# Replacements in a nanobody directed at a fungal acylphosphatase

An aspartate stands out on a helix of this acylphosphatase from the Aspergillaceae, its negative charge set beside a hydrophobic patch of isoleucine, phenylalanine and proline side chains. A nanobody (VHH) was modelled against this surface and altered in rounds, each variant being compared with the current lead. All structures and effects on binding described here were computed, and none was measured.

Target sequence: MADLVQILFSVSGSVQGPTLIIYRDFTQKAAVRQKLKGWCRNTTCGRVEGEVQGDQAAMKKFLQEIDKGPRMSHVVKVEKKNMEPHEREDSFEVLRTGESMFHSGS

Starting nanobody: QVQLVESGGGLVQPGGSLRLSCAASGFTFRDYSFIWVRQAPGKGPEWIAYINDDGDTSRDDSTKGRFTISRDNAKNTLYLQMTSLKPEDTALYYCARLDPYDYDIDYRGPGTQVTVSS

Modelled complex:
């Protein structure tokens, strides 16, 4: 309980060329390095969103990495919602593109 | 020693096609993601196509689906198939390897010139 956290996140920024899919793949690799569980995906409105669960210290490092992002990504904003942790598989997956959990289409 | 060497560029008429190749050596090719970048004189670099280590791809909408990236892990070679070429596609085209940690370019080739002119 005290060490386990779960967050929904949404990242917006510059989306030039293939940068959005590069950022999605960067996000997945960062989560795996920190041994976090969950998923990420692109959204139809041009964000990278996902759900991430794990140790609080690992989560802090992960959020710092995605806020910085690859040099070419130009991250503008990272939005977060805390969630009650639930049991899940020991994996971090890339899912198909879907609609934003944070924003209805604009 | 990491090397990326492009080939397949040249002079082509508008509407033509070219297939660029990027021969890689000095590293485990299948473990890396790659991009094709183009740069015209006096312009900034433009990232036009991406392929990850699992073969999933993305491309820049500005090329309107005319360019397709692919890889052959058995030959350690990256490709860019270009079709319906236009004068505005004239540029130096180079391949680049992405660092698996930070996804910045860590190595690039010298490039191959593509010139689209009648």
């Amino acid at each position: 309980m005290a060490d386990l956290v779960q967050i929904l996140f949404s990242v917006s920024g510059s989306v030039q060329g293939p940068t959005l899919i590069i950022y999605r793949d960067f996000t997945q690799k960062a989560a795996v390095r920190q041994k976090l569980k969950g998923w990420c995906r692109n959204t139809t409105c041009g964000r990278v969103e996902g759900e991430v669960q794990g140790d609080q210290a690992a989560m802090k490092k992960f959020l710092q990495e995605i806020d910085k992002g690859p040099r070419m990504s130009h991250v503008v904003k990272v939005e977060k919602k805390n969630m009650e942790p639930h049991e899940r598989e020991d994996s971090f997956e890339v899912l198909r593109t879907g609609e934003s959990m944070f924003h209805s289409g604009s | 020693q990491v090397q990326l060497v492009e080939s397949g560029g040249g002079l082509v008429q508008p509407g033509g096609s070219l297939r660029l190749s990027c021969a890689a050596s000095g590293f485990t090719f299948r473990d890396y993601s790659f991009i094709w970048v183009r740069q015209a004189p006096g312009k900034g670099p433009e990232w036009i196509a991406y392929i990850n280590d699992d073969g999933d791809t993305s491309r820049d909408d500005s090329t309107k689906g005319r360019f397709t990236i692919s890889r052959d892990n058995a030959k350690n070679t990256l490709y860019l198939q270009m079709t319906s070429l236009k004068p505005e596609d004239t540029a130096l085209y180079y391949c680049a390897r992405l660092d698996p940690y930070d996804y910045d370019i860590d190595y690039r080739g010298p490039g191959t010139q593509v010139t689209v002119s009648s």

Numbering runs sequentially along each chain and follows no antibody scheme. In the starting model, the binder's CDR2 lay against target residues from Pro18 to Lys29, while CDR3 shared that helix and also reached Arg33, Pro70 and Arg71.

## 1. Tyr50Glu, Asn52Gly and Tyr103Phe

The variant carrying Tyr50Glu, Asn52Gly and Tyr103Phe ranked far lower than the starting design. In CDR2, Tyr50 and Asn52 had hydrogen-bonded to target Asp25, while Tyr103 in CDR3 had covered target Ile22, Asp25, Phe26, Lys29 and Pro70. No reliable pose emerged, but removing hydrogen-bond donors and bringing a negative charge near Asp25 could plausibly have hurt.

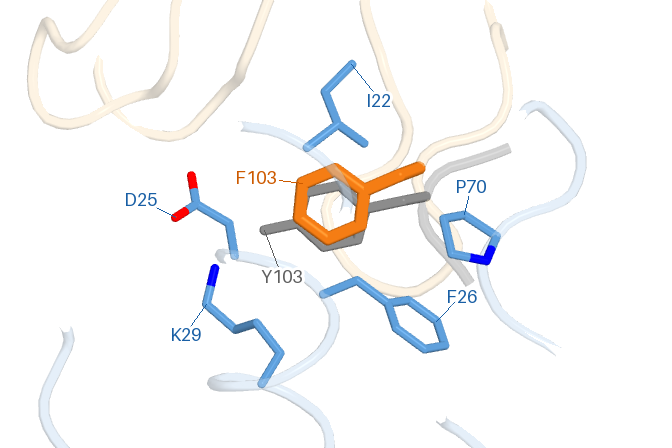
Tyr103Phe is shown with target Ile22, Asp25, Phe26, Lys29 and Pro70, with the old side chain in gray, the new one in orange and target residues in blue. Throughout, dashed lines are the polar contacts of just the one model drawn; some don't hold up in repeat predictions, and the text doesn't count them.

## 2. Tyr101Trp and Tyr103Val

Pairing Tyr101Trp with Tyr103Val in CDR3 gave a poorer predicted binder. Tyr101 had rested on target Arg33 and hydrogen-bonded to it through the backbone. The variant could not be placed with confidence, though valine was probably too short to span the surface beneath the ring of Tyr103.

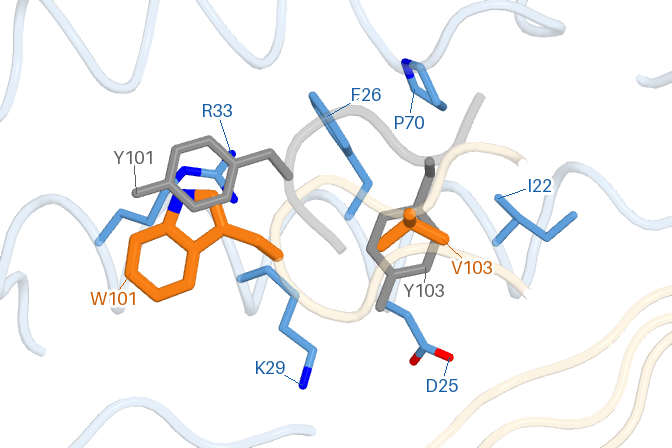
Tyr103Val and Tyr101Trp appear with target residues including Ile22, Phe26, Arg33 and Pro70.

## 3. Tyr50Leu, Arg59Gln and Tyr103Gly

Tyr50Leu, Arg59Gln and Tyr103Gly together brought a large predicted loss. Arg59 in CDR2 had made no stable contact, whereas Tyr50 had lain against target Pro18, Ile21, Ile22 and Asp25. The binding mode became uncertain, most likely because both central aromatic rings were gone.

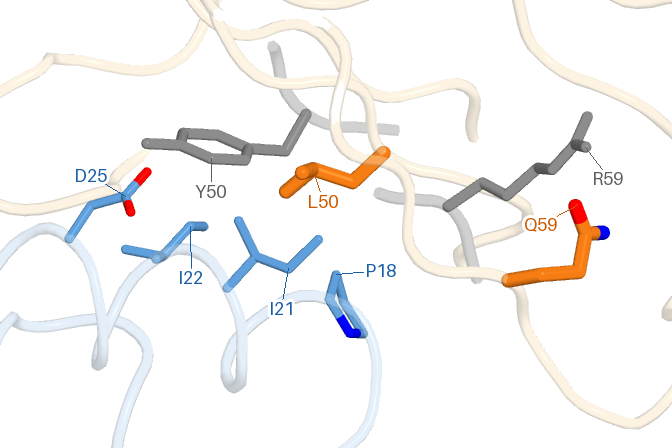
Tyr50Leu and Arg59Gln are drawn with target Pro18, Ile21, Ile22 and Asp25.

## 4. Tyr50Met, Asp56Asn and Tyr101Phe

With Tyr50Met, Asp56Asn and Tyr101Phe, the design scored far below the current lead. Asp56 in CDR2 had only grazed target Arg24, and phenylalanine could in principle preserve the backbone hydrogen bond of Tyr101. Suspicion therefore fell on the loss of the Tyr50 ring and hydroxyl, although there was no dependable pose to check.

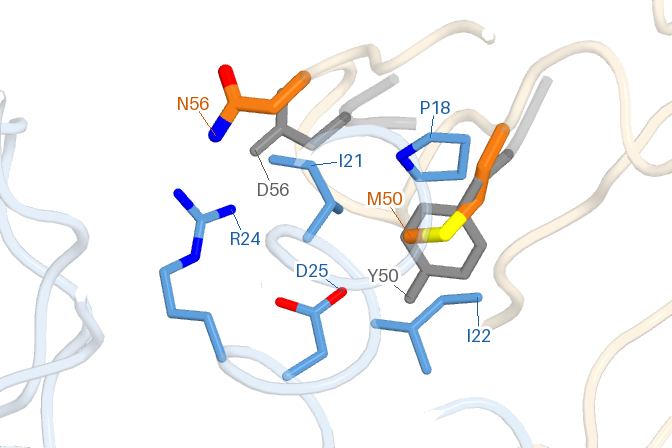
Tyr50Met and Asp56Asn are shown with target Pro18, Ile21, Ile22, Arg24 and Asp25.

## 5. Tyr50Leu and Ser58Ile

The combination of Tyr50Leu and Ser58Ile was predicted to be very harmful. Both original CDR2 residues had touched target Pro18 and Ile21, and the variant had no convincing placement. Aliphatic side chains suit such neighbours in general, but they cannot hydrogen-bond to target Asp25, and isoleucine may have crowded the space that serine had occupied.

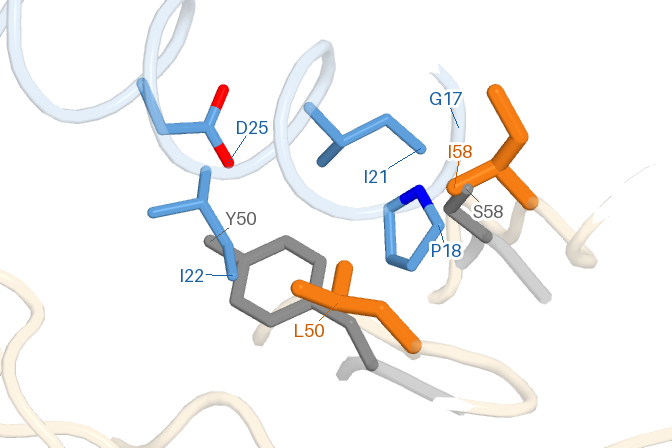
Tyr50Leu and Ser58Ile appear beside target Gly17, Pro18, Ile21, Ile22 and Asp25.

## 6. Asn52Phe and Tyr103His

Introducing Asn52Phe and Tyr103His produced a much poorer predicted binder, with no trustworthy pose. Phenylalanine could not supply the hydrogen bond from Asn52 to target Asp25. Histidine, smaller and more polar than tyrosine, may also have been a worse match for target Ile22 and Phe26.

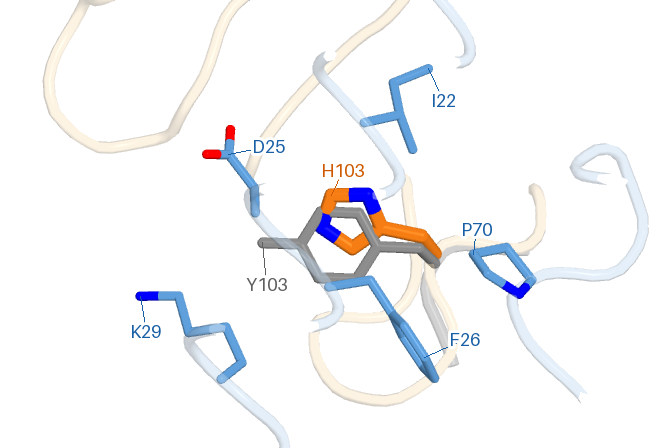
Tyr103His, overlaid on the earlier design's pose, is shown with target Ile22, Asp25, Phe26, Lys29 and Pro70.

## 7. Pro100Asp and Tyr103Val

After Pro100Asp and Tyr103Val, the variant ranked far lower, leaving the starting design as the current lead. Pro100 had only brushed target Lys29 and Arg33, but its rigidity may have shaped CDR3. With the new geometry unresolved, any such effect could not be separated from the loss of the ring at binder position 103.

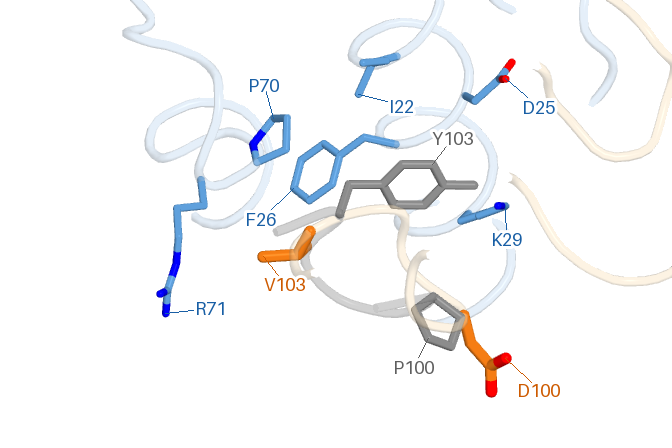
Tyr103Val and Pro100Asp are drawn with target residues including Phe26, Lys29, Pro70 and Arg71.

## 8. Asp102Thr and Tyr103Phe

Asp102Thr and Tyr103Phe yielded a predicted gain, and this variant became the current lead. Phe103 covered the same target residues as tyrosine had, suggesting that the hydroxyl was dispensable. Thr102, like the aspartate before it, made only glancing contact with target Phe26 and Pro70. Lower polarity beside those hydrophobic residues may have helped, but neither replacement was tested alone.

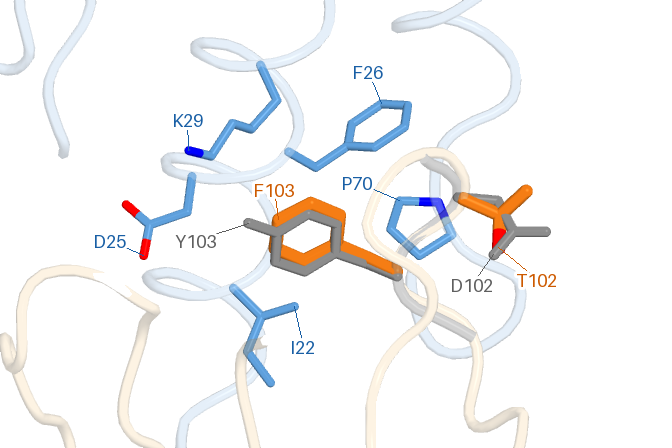
Tyr103Phe and Asp102Thr are shown with target Ile22, Asp25, Phe26, Lys29 and Pro70.

## 9. Thr102Gly and Phe103Val

A design bearing Thr102Gly and Phe103Val scored far below the new lead and could not be positioned reliably. Phe103 had bridged the target's helix and its Pro70, a reach that valine presumably lacked. Glycine at the peripheral position 102 may also have loosened CDR3.

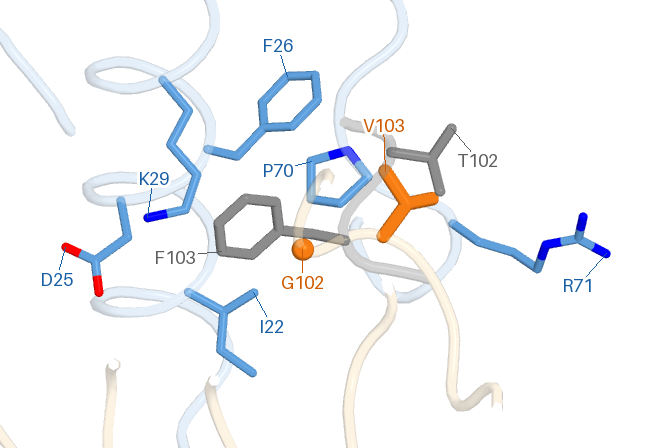
Phe103Val and Thr102Gly appear with target residues including Ile22, Phe26, Pro70 and Arg71.

## 10. Tyr50Phe, Phe103Ala and Asp104Tyr

Combining Tyr50Phe, Phe103Ala and Asp104Tyr led to a large predicted loss. Asp104 in CDR3 had formed a salt bridge with target Arg71 and a hydrogen bond to its backbone. This carboxylate, the Tyr50 hydroxyl and the Phe103 ring disappeared at once, and no credible pose remained to show which mattered most.

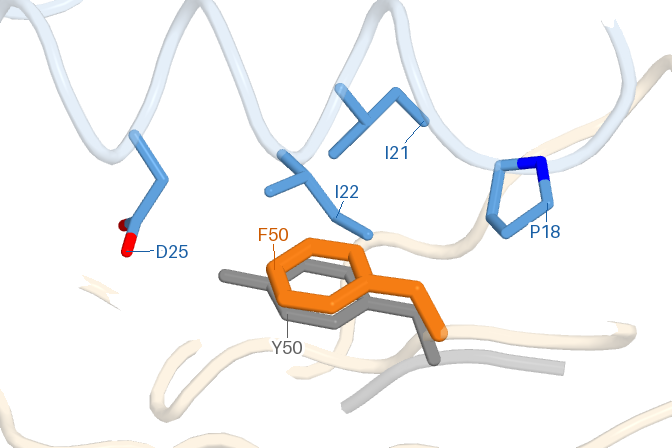
Tyr50Phe is drawn beside target Pro18, Ile21, Ile22 and Asp25.

## 11. Asp56Gln and Asp104Tyr

Asp56Gln with Asp104Tyr made a far poorer predicted binder. In the current lead, Asp56 formed a salt bridge with target Arg24, which glutamine exchanged for a hydrogen bond. Tyr104 still leaned on target Arg71 but lost the salt bridge and backbone hydrogen bond, and framework Trp47 no longer packed against target Pro18. Poorer charge pairing with the arginines was a likely cause.

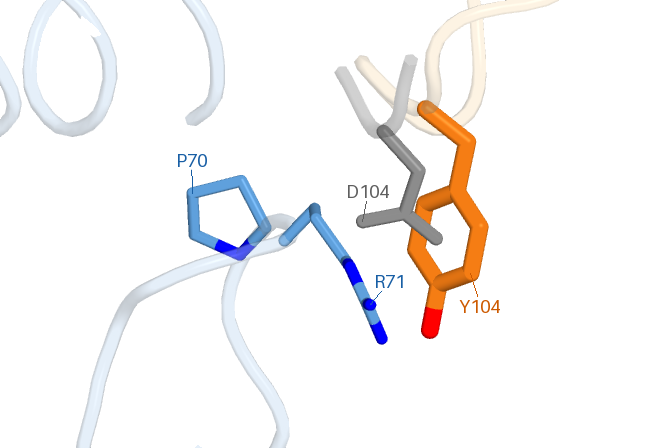
Asp104Tyr is shown with target Pro70 and Arg71.

## 12. Tyr50Met and Ser58Trp

The Tyr50Met and Ser58Trp variant ranked much lower. Met50 retained target Pro18, Ile21 and Ile22 but lost both packing and hydrogen bonding with Asp25. Trp58 extended its reach to target Gly17, while binder Asp60 lost its packing there and Phe103 lost target Pro70. The bulky indole may have displaced its neighbours.

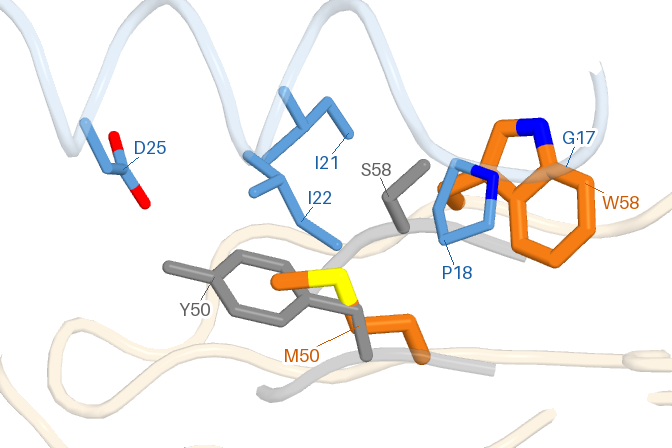
Tyr50Met and Ser58Trp appear with target Gly17, Pro18, Ile21, Ile22 and Asp25.

## 13. Asp53Trp and Asp104Arg

Together, Asp53Trp and Asp104Arg were predicted to be harmful. In CDR2, Trp53 traded a salt bridge with target Lys29 for packing against Asp25 and Lys29. Arg104 stayed against target Arg71, now setting one positive charge beside another. The added packing apparently did not compensate for the less favorable electrostatics.

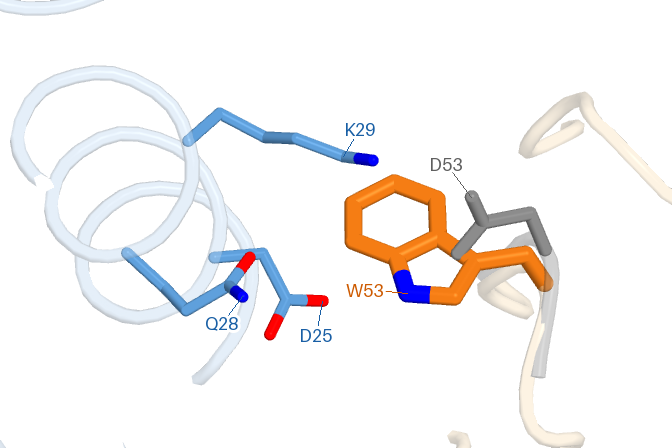
Asp53Trp is drawn with target Asp25, Gln28 and Lys29.

## 14. Tyr50Phe and Asp56Ile

Tyr50Phe and Asp56Ile caused a large predicted loss. Phe50 kept its ring against target Ile21, Ile22 and Asp25 but lacked the hydrogen bond, and both it and binder Trp47 lost their packing against target Pro18. Ile56 only skimmed target Arg24, where there had been a salt bridge. The Tyr50 hydroxyl thus seemed valuable, although the missing charge pair could also explain the result.

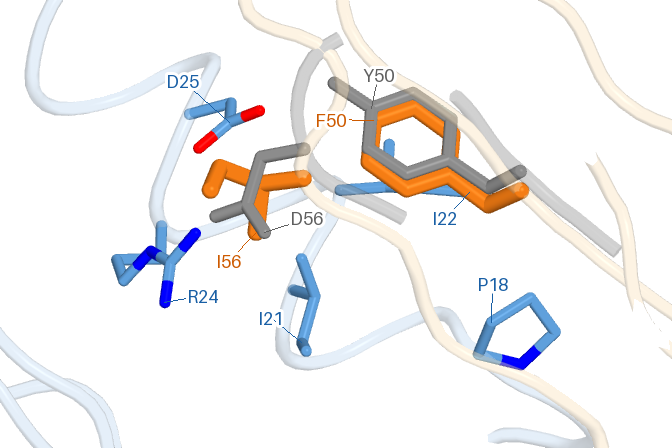
Tyr50Phe and Asp56Ile are shown with target Pro18, Ile21, Ile22, Arg24 and Asp25.

## 15. Ser58Ala and Tyr101Glu

With Ser58Ala and Tyr101Glu, the design scored above the current lead and took its place. Ala58 kept contact with target Pro18 and Ile21, nonpolar neighbours that a methyl group may suit better than a hydroxyl. Glu101 lay against target Arg33 without the earlier backbone hydrogen bond. Their charges were complementary, but no salt bridge was modelled.

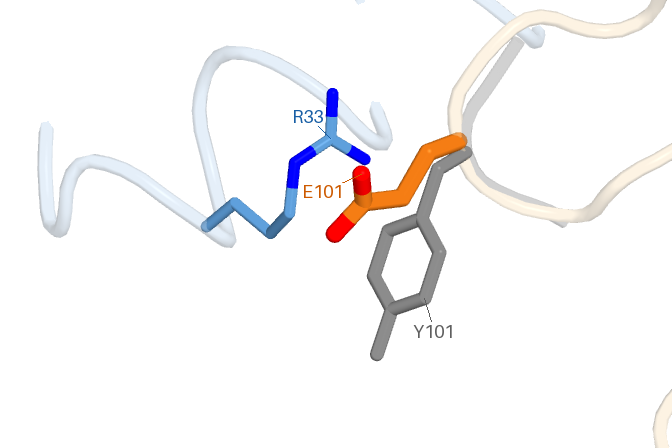
Tyr101Glu appears beside target Arg33.

## 16. Glu101Tyr and Phe103Tyr

The reversions Glu101Tyr and Phe103Tyr were predicted to be harmless, ranking about level with the current lead, and were not carried forward. Tyr101 regained its backbone hydrogen bond to target Arg33, and Tyr103 matched the contacts of phenylalanine. This hinted that Thr102 and Ala58 lay behind the earlier gains, unless the two reversions offset each other.

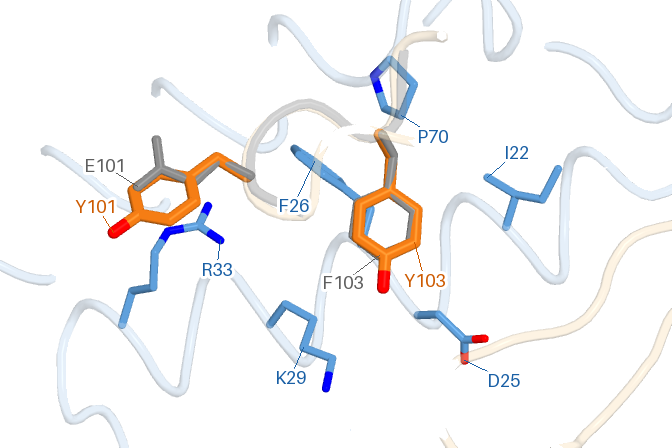
Phe103Tyr and Glu101Tyr are drawn with target residues including Ile22, Phe26, Arg33 and Pro70.

## 17. Arg30Ser, Arg59Gly and Ile105Pro

Arg30Ser, Arg59Gly and Ile105Pro gave a better predicted binder, and all three were kept. Position 30 in CDR1 and position 105 in CDR3 had no persistent target contact before or after. Gly59 lightly touched target Gly17 and Pro18, where arginine had brushed only Pro18. These contacts did not explain the gain; altered loop shape or reduced positive charge might have contributed.

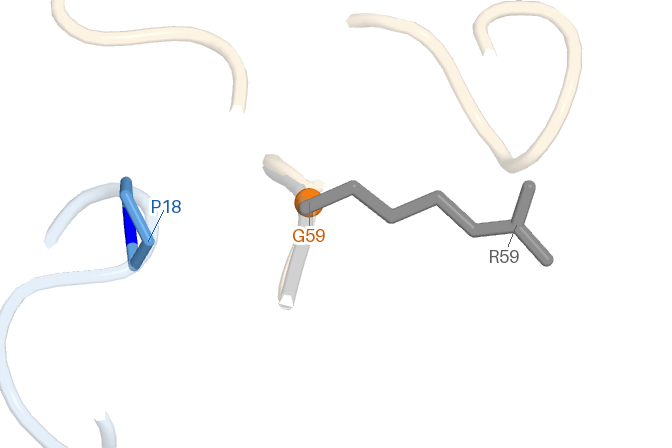
Arg59Gly is shown with target Pro18.

## 18. Asp54Gly, Gly59Arg and Asp104Gly

The variant with Asp54Gly, Gly59Arg and Asp104Gly ranked far lower. Position 54 in CDR2 made no stable contact in either form, and Arg59 again grazed target Pro18. Gly104 gave up the packing and backbone hydrogen bond with target Arg71, while Phe103 lost target Pro70. This retreat from the target loop may have outweighed new contacts from binder Asn52, Asp56 and Pro100 to target Asp25, Arg24 and Arg33, respectively.

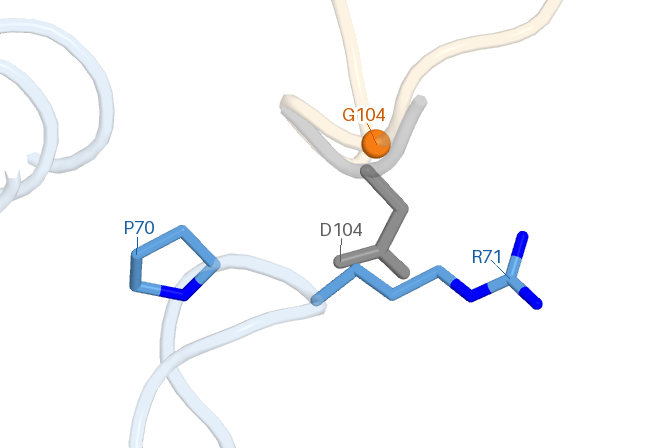
Asp104Gly appears with target Pro70 and Arg71.

## The final design and what the predictions favor

The best design came from round 17 and ranked far higher than the start, with a confidently predicted interface. It carried Arg30Ser, Ser58Ala, Arg59Gly, Tyr101Glu, Asp102Thr, Tyr103Phe and Ile105Pro.

Final nanobody: QVQLVESGGGLVQPGGSLRLSCAASGFTFSDYSFIWVRQAPGKGPEWIAYINDDGDTAGDDSTKGRFTISRDNAKNTLYLQMTSLKPEDTALYYCARLDPETFDPDYRGPGTQVTVSS

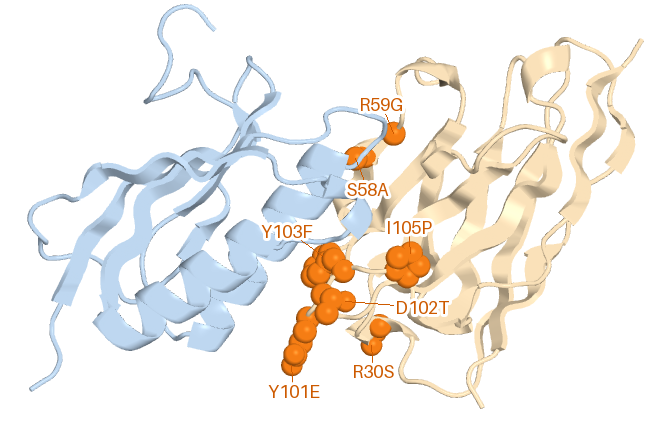
The whole final complex is shown with the target in pale blue, the binder in pale orange and the side chains that differ from the start as orange spheres.

Because replacements always came in groups, the preferences of single positions remain inferences. The predictions favor an aromatic core, with tyrosine at binder position 50 covering target Pro18, Ile21 and Ile22 and joining Asn52 in hydrogen bonding to target Asp25. At binder position 103, they favor phenylalanine or tyrosine, spanning target Ile22, Phe26 and Pro70. Framework Trp47 and Asp60 also contributed contacts but were never varied.

Around this core, the predictions favor aspartate at binder positions 53 and 104, facing target Lys29 and Arg71, and less certainly at 56, near target Arg24. A small side chain such as alanine suits binder position 58, while 101 accepts glutamate or tyrosine against target Arg33. They weigh against replacing Tyr50 or Asn52, shrinking the ring at 103, adding bulk at 58, and neutralizing or reversing the acidic side chains that face the target's basic rim.